Nanobody replacements against a hotdog fold thioesterase

The target was a hotdog fold thioesterase from the Terrabacteria group.

Target sequence: MDKPLPDDLASELVYENTIHESLGIRAIEVTADRVVLEMDVTPTVHQPMGLLHGGASAVIAESAASMGSFMNCVPGVEFAVGVDLNITHLRGKRSGMVTATARPIRKGRTVHVWNIDIVGEDGKQVAVARCTLAVRKTAEPAS

Starting nanobody, numbered sequentially along the chain: EVQLLESGGGEVQPGGSLRLSCAASGFTISSYPMSWYRQAPGKQREWVSTITSDGDTRYAESVKGRFTISRDNAKNTLYLQMSSLRAEDTAVYYCATIMVTIIRGIPIGPRAYWGQGTLVTVKP

The predicted pose of the binder on its target:
């Protein structure tokens, strides 16, 4: 009797009806070594003075690191949880778009650390971030 | 098209050795976590081993010291060297990875990809 192969190694991540969709965050690349996300700078992501909200930059930075960290976990055994995000806002942006590129600093057994660079379409820095994630094991079934 | 094709299974005496291979196509194995899982008849799938994109190796406690995961990036092939085999190691062994697909800027997944499996039988 054939058993179906399990499909639960990778929990489906739902991006619809989340902050990812609300802010218009688009994925360009998601791999174990690099995550590239983009976001248009429109009134949806403005702070009250009409510049890109620093918190919107923080969201796209955290998302990029989280997605990359998940790709470095043992499937079905581990997952990653955000612990710390440090972000430095370097330049105001009123329009256009930003690109967040996450690259690993460390892929440890219990800790992942990512660097995220946020640049405008002109290549100039908008923000730089570092995100630390803890690697946790999935809960074992009750025994 | 992502494909994973396992080979190298067979019958072996207790204490024997086998090497499993997983030929991958449609992606570069060094860019993804590559894993071995196994499923014995009537039991749930069990994680065996993983090699990360950086080459770090992880093992289930039941196989530590007996099994070695490795890869050949030039051949895009994952291996599992099994030694000191026991009756409890009898199972279908599966090669697996996870990937995210992007459609119109929307990430889908991660989604698991599996091979068809290769049977390892350790004689009683």

All structures and changes in binding described here were computed predictions, not laboratory measurements.

The first candidate carried Y32V+S53K. Binder Y32, in CDR1, had rested against target M71, and binder S53, in CDR2, had hydrogen-bonded to target K107. Predicted affinity fell, and the starting design remained the parent. V32 made no lasting contact, while K53 traded the hydrogen bond for a salt bridge to target D33. The new charge pair apparently did not repay what was lost, though either replacement could have been responsible.

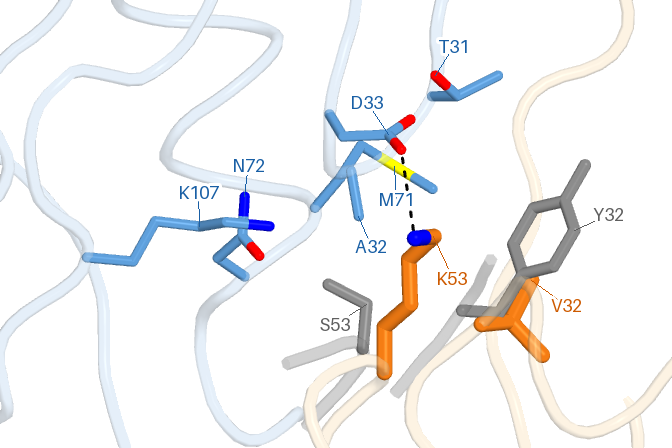
Y32V+S53K near target D33, M71 and K107, with old side chains in gray, new ones in orange and target residues in blue. Each close-up shows one of several predicted models, with close polar atoms joined by dashes; the text counts only contacts that most of the models share.

Next came R58K+I98R. In CDR2, R58 had touched target V74 and formed a salt bridge with E78, while lying against the target's like-charged R109. In CDR3, I98 had touched target M71 and P75. This candidate was predicted to bind better and became the parent. K58 kept the salt bridge without crowding R109, and R98 hydrogen-bonded to the backbone of target F70 and C73. Less repulsion, the new hydrogen bonds, or both may have helped.

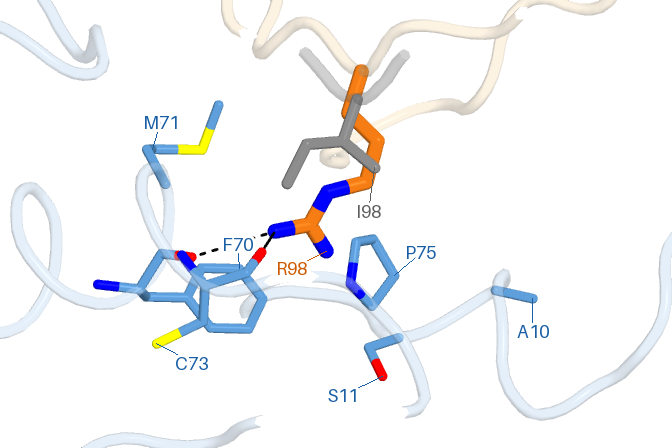
I98R beside target F70, M71, C73 and P75.

D54L+P107A+G109A altered two loops. In CDR2, D54 had paired with target K107, close to the target's acidic D33. In CDR3, P107 had nestled against target Y15, A27 and M67, and G109 had shared a backbone hydrogen bond with target L13. Predicted affinity fell sharply, so the parent was kept. The candidate could not be placed reliably on the target, leaving its contacts unknown. Removing a salt bridge while changing a loop's proline and glycine may have disturbed both attraction and shape.

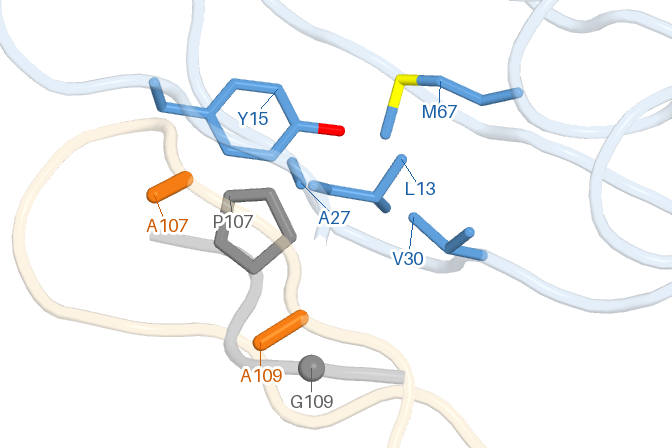
P107A+G109A laid onto the parent's pose, near target L13, Y15, A27 and M67.

G105N replaced a CDR3 glycine whose backbone had hydrogen-bonded to that of target A27. The result was expected to be a much weaker binder and was set aside. N105 retained that bond, added another to A27 and touched target R26, while binder P110 lost contact with target M71. These contacts did not explain so large a drop.

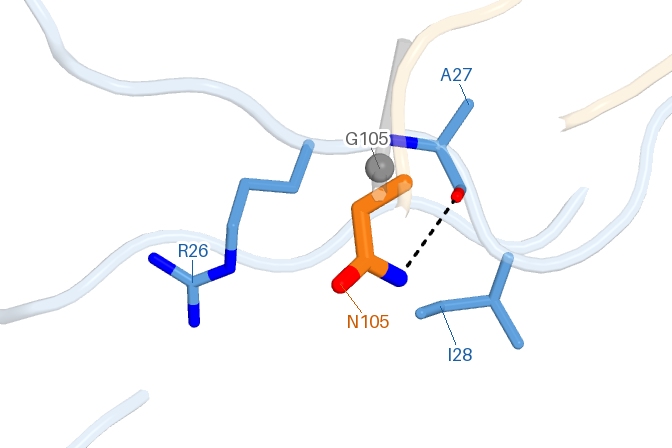
G105N beside target R26, A27 and I28.

In D54Y+R98L+P107N, the old residues had supplied, respectively, the salt bridge to target K107, the hydrogen bonds to target F70 and C73, and the packing against target Y15, A27 and M67. The candidate was predicted to bind far worse, and the parent stood. No trustworthy arrangement of the complex emerged. This was the second such result after replacing binder D54 and P107 together, which suggested that at least one mattered, although neither was changed alone.

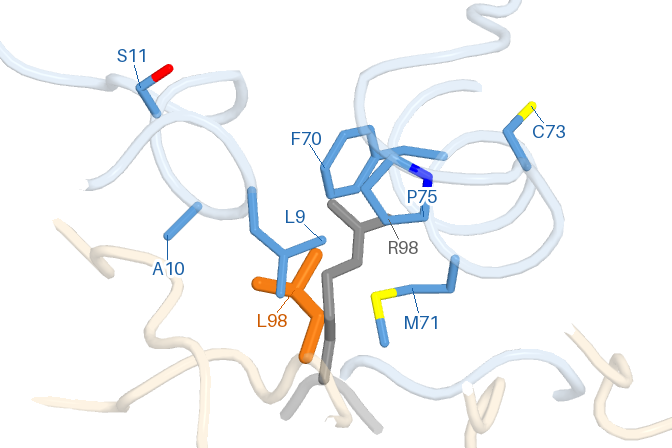
R98L near target F70, M71, C73 and P75.

P110L exchanged a CDR3 proline that had lain against target L13, F70 and M71. Predicted affinity fell, and the proline stayed. L110 still touched L13 and F70 and made backbone hydrogen bonds with target E12 and L13, but the nanobody shifted. Binder S31 and Y32 gained contacts while P33, V100 and I102 lost some. In this parent, accommodating leucine may have cost more elsewhere than it gained locally.

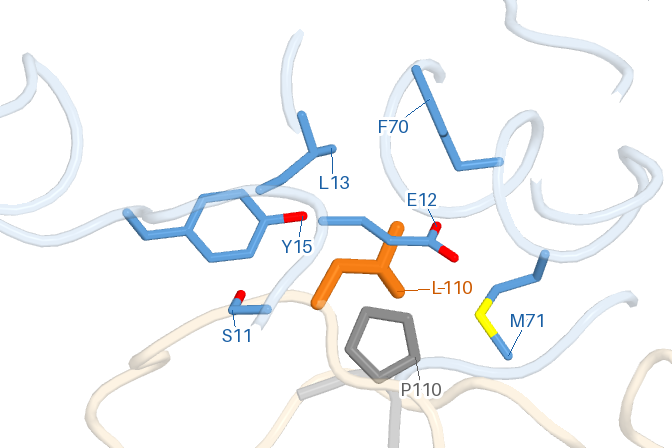
P110L among target E12, L13, F70 and M71.

The next candidate was P33V+I108K+A112V. P33 in CDR1 had touched target A32; in CDR3, I108 had lacked a consistent partner and A112 had only grazed target L9. Predicted affinity rose, and all three replacements passed into the new parent. V33 met target N72, K108 formed a salt bridge with target E16, and V112 reached target L9 and P75. Binder S31 and Y32 also gained contacts. Fuller hydrophobic packing and the added charge pair were plausible contributors, but their effects could not be separated.

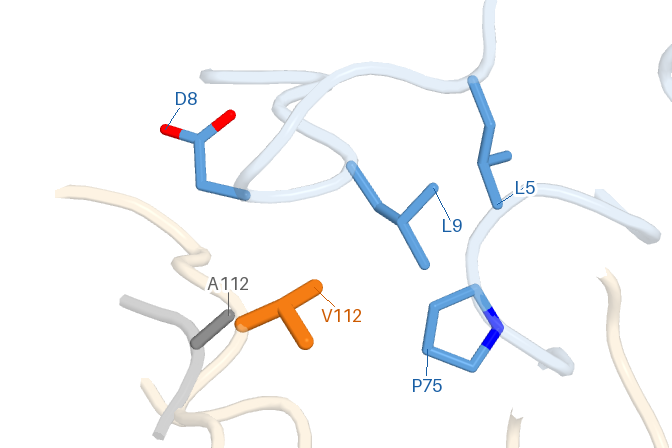
A112V near target L5, D8, L9 and P75.

K58N+G105S changed the lysine paired with target E78 and the glycine bonded to target A27. Predicted binding was essentially unchanged, so the parent was retained. N58 lost the salt bridge and merely brushed target R109, while S105 preserved the backbone bond and touched target R26. The E78 bridge thus seemed dispensable, unless the serine made up for it.

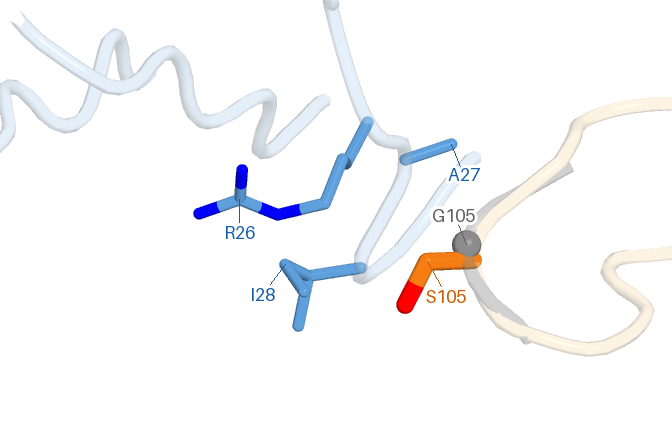
G105S beside target R26, A27 and I28.

T50I+K58D lay within CDR2, where T50 had touched target V74 and K58 had paired with target E78. This candidate was predicted to bind worse and was dropped. I50 still touched V74, and D58 formed a salt bridge with target R109 instead. An acid near E78 may have been unfavorable despite its new partner, or isoleucine may have been too bulky.

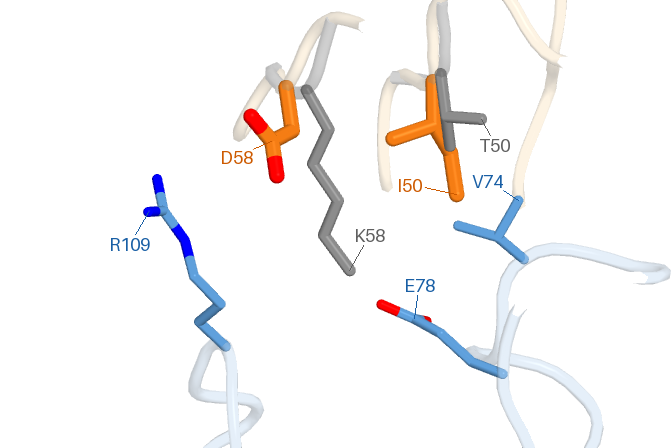
T50I+K58D with target V74, E78 and R109.

S31D replaced a CDR1 serine that had leaned on target T31 and shared a backbone hydrogen bond with target A32. Predicted affinity hardly moved, and the parent kept its serine. D31 held the bond but lost the T31 contact. This position probably contributed mainly through its backbone, which both residues could offer.

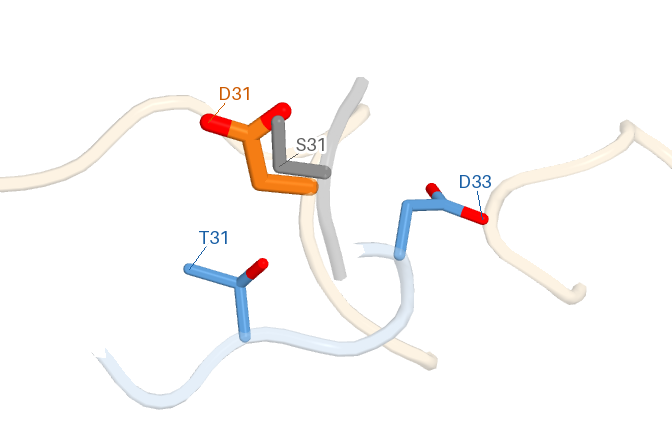
S31D near target T31 and D33.

Y32F+G105N removed the hydroxyl from a ring lying against target T31 and M71, and again changed the glycine bonded to target A27. The candidate was expected to bind about as well as the parent, which stayed in place. F32 kept both contacts, suggesting that the ring was sufficient. N105 kept the backbone bond and touched target R26, while binder P107 lost target M67. The earlier heavy penalty for G105N did not recur, so it apparently depended on the surrounding sequence, whether the newer parent or Y32F.

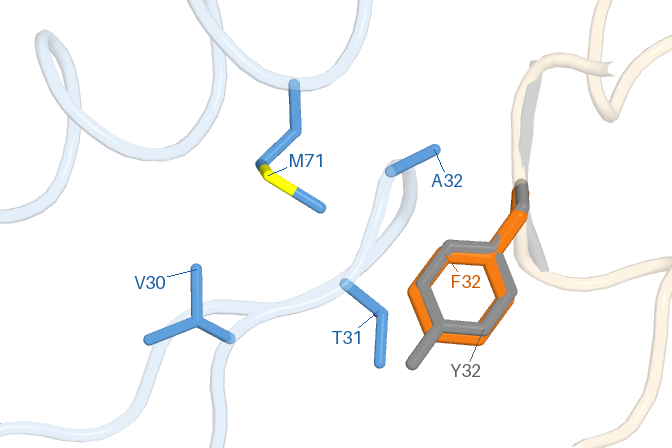
Y32F beside target V30, T31, A32 and M71.

P110L was then tried in the current parent, where the proline had touched target L13 and F70. This time predicted affinity rose, and the candidate became the parent. L110 kept both contacts and added a backbone hydrogen bond with L13, while binder K108 gained one with target Y15. Unlike proline, leucine has a backbone NH to donate, which may have helped CDR3 lie along this target loop. The two parents given P110L differed only by P33V+I108K+A112V, so something in that set presumably let the leucine settle favorably.

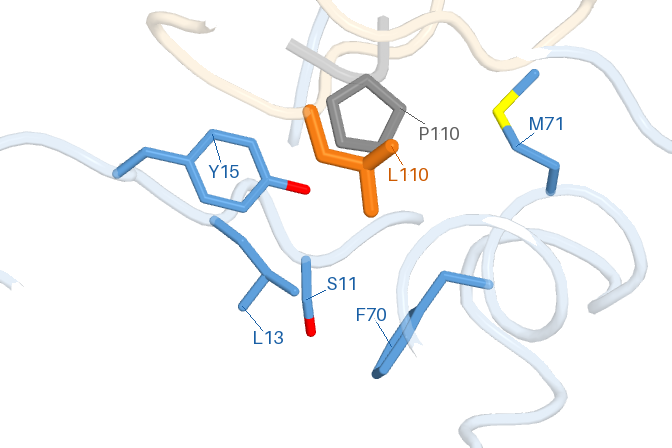
P110L among target L13, Y15, F70 and M71.

V100I+G105A enlarged two CDR3 residues: V100 had touched target Y15 and V30, and G105 had bonded to the backbone of target A27. There was no appreciable change in predicted affinity, and neither replacement was kept. I100 touched target A27 and V30, and A105 maintained the backbone bond. Binder R98, I103 and R104 gained contacts as I102 and P107 lost some, so the rearrangement may simply have balanced out.

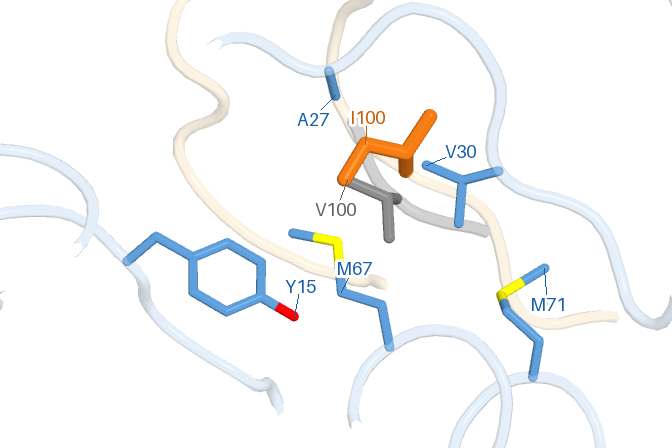
V100I near target Y15, A27, V30 and M67.

R98P+K108V removed two positive charges from CDR3. R98 had hydrogen-bonded to the backbone of target F70 and touched P75; K108 had a salt bridge to target E16 and a backbone bond with Y15. Predicted binding held level, and the parent was unchanged. P98 still touched P75, and V108 kept the backbone bond and lay against E16. By this stage, packing and backbone pairing seemed to matter more than either charge.

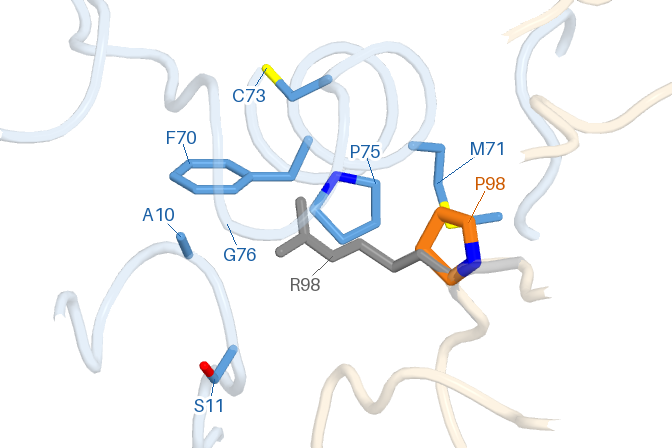
R98P beside target F70, M71, C73 and P75.

T50V swapped the threonine against target V74 for a nonpolar residue of similar shape. The candidate was expected to be neither a stronger nor a weaker binder, and threonine was retained. V50 kept the V74 contact; in the binder framework, W114 gained target L5 and Y37 lost its packing against target P75. The threonine hydroxyl appeared to add little.

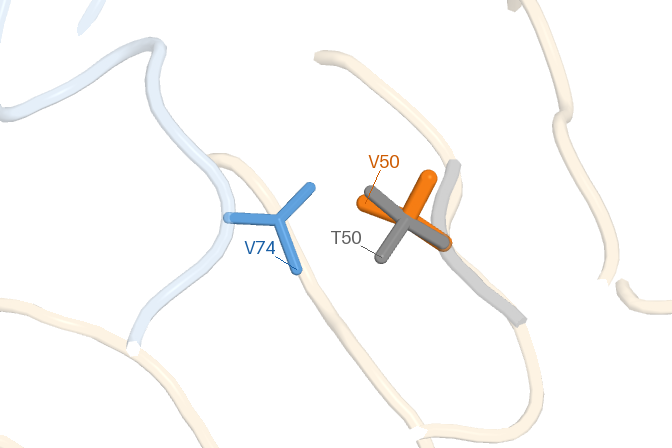
T50V next to target V74.

The best design overall was the parent carrying P33V+R58K+I98R+I108K+P110L+A112V, which was predicted to bind far better than the starting nanobody, with a confidently modelled interface.

Final sequence: EVQLLESGGGEVQPGGSLRLSCAASGFTISSYVMSWYRQAPGKQREWVSTITSDGDTKYAESVKGRFTISRDNAKNTLYLQMSSLRAEDTAVYYCATRMVTIIRGIPKGLRVYWGQGTLVTVKP

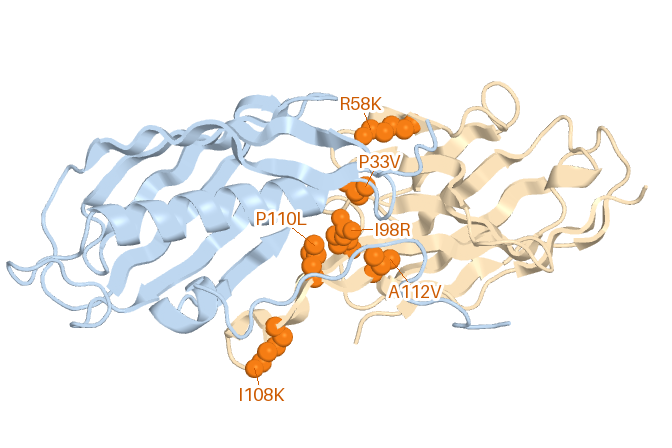
The whole final complex, with the target in pale blue, the binder in pale orange and side chains that differ from the start as orange spheres.

The predictions favored a binder whose CDR3 paired with the target's backbone and covered the hydrophobic surface nearby. Binder positions 105, 108 and 110 bonded to the backbone of target A27, Y15 and L13, respectively. Nonpolar side chains at binder 100, 102, 107, 110 and 112 covered target L13, Y15, A27, V30, M67, F70 and P75. An aromatic ring at binder 32 suited target T31 and M71, and the framework aromatics Y37, W47 and W114 covered the target's P6, L9, V74, P75 and V77. In CDR2, the favored design kept S53 and D54 facing target K107, with threonine or valine acceptable at binder 50. It also carried basic residues at binder 58, 98 and 108, although each could be made neutral in a paired replacement at little predicted cost.

The predictions argued against replacing binder D54 and P107 together, and against Y32V+S53K and T50I+K58D, without isolating the harmful member of any set. Glycine was the safest choice at binder 105, where asparagine was costly in one setting and tolerated in another. Leucine at binder 110 was favored only once V33, K108 and V112 were present, so choices at these loop positions had to be judged in the parent that carried them.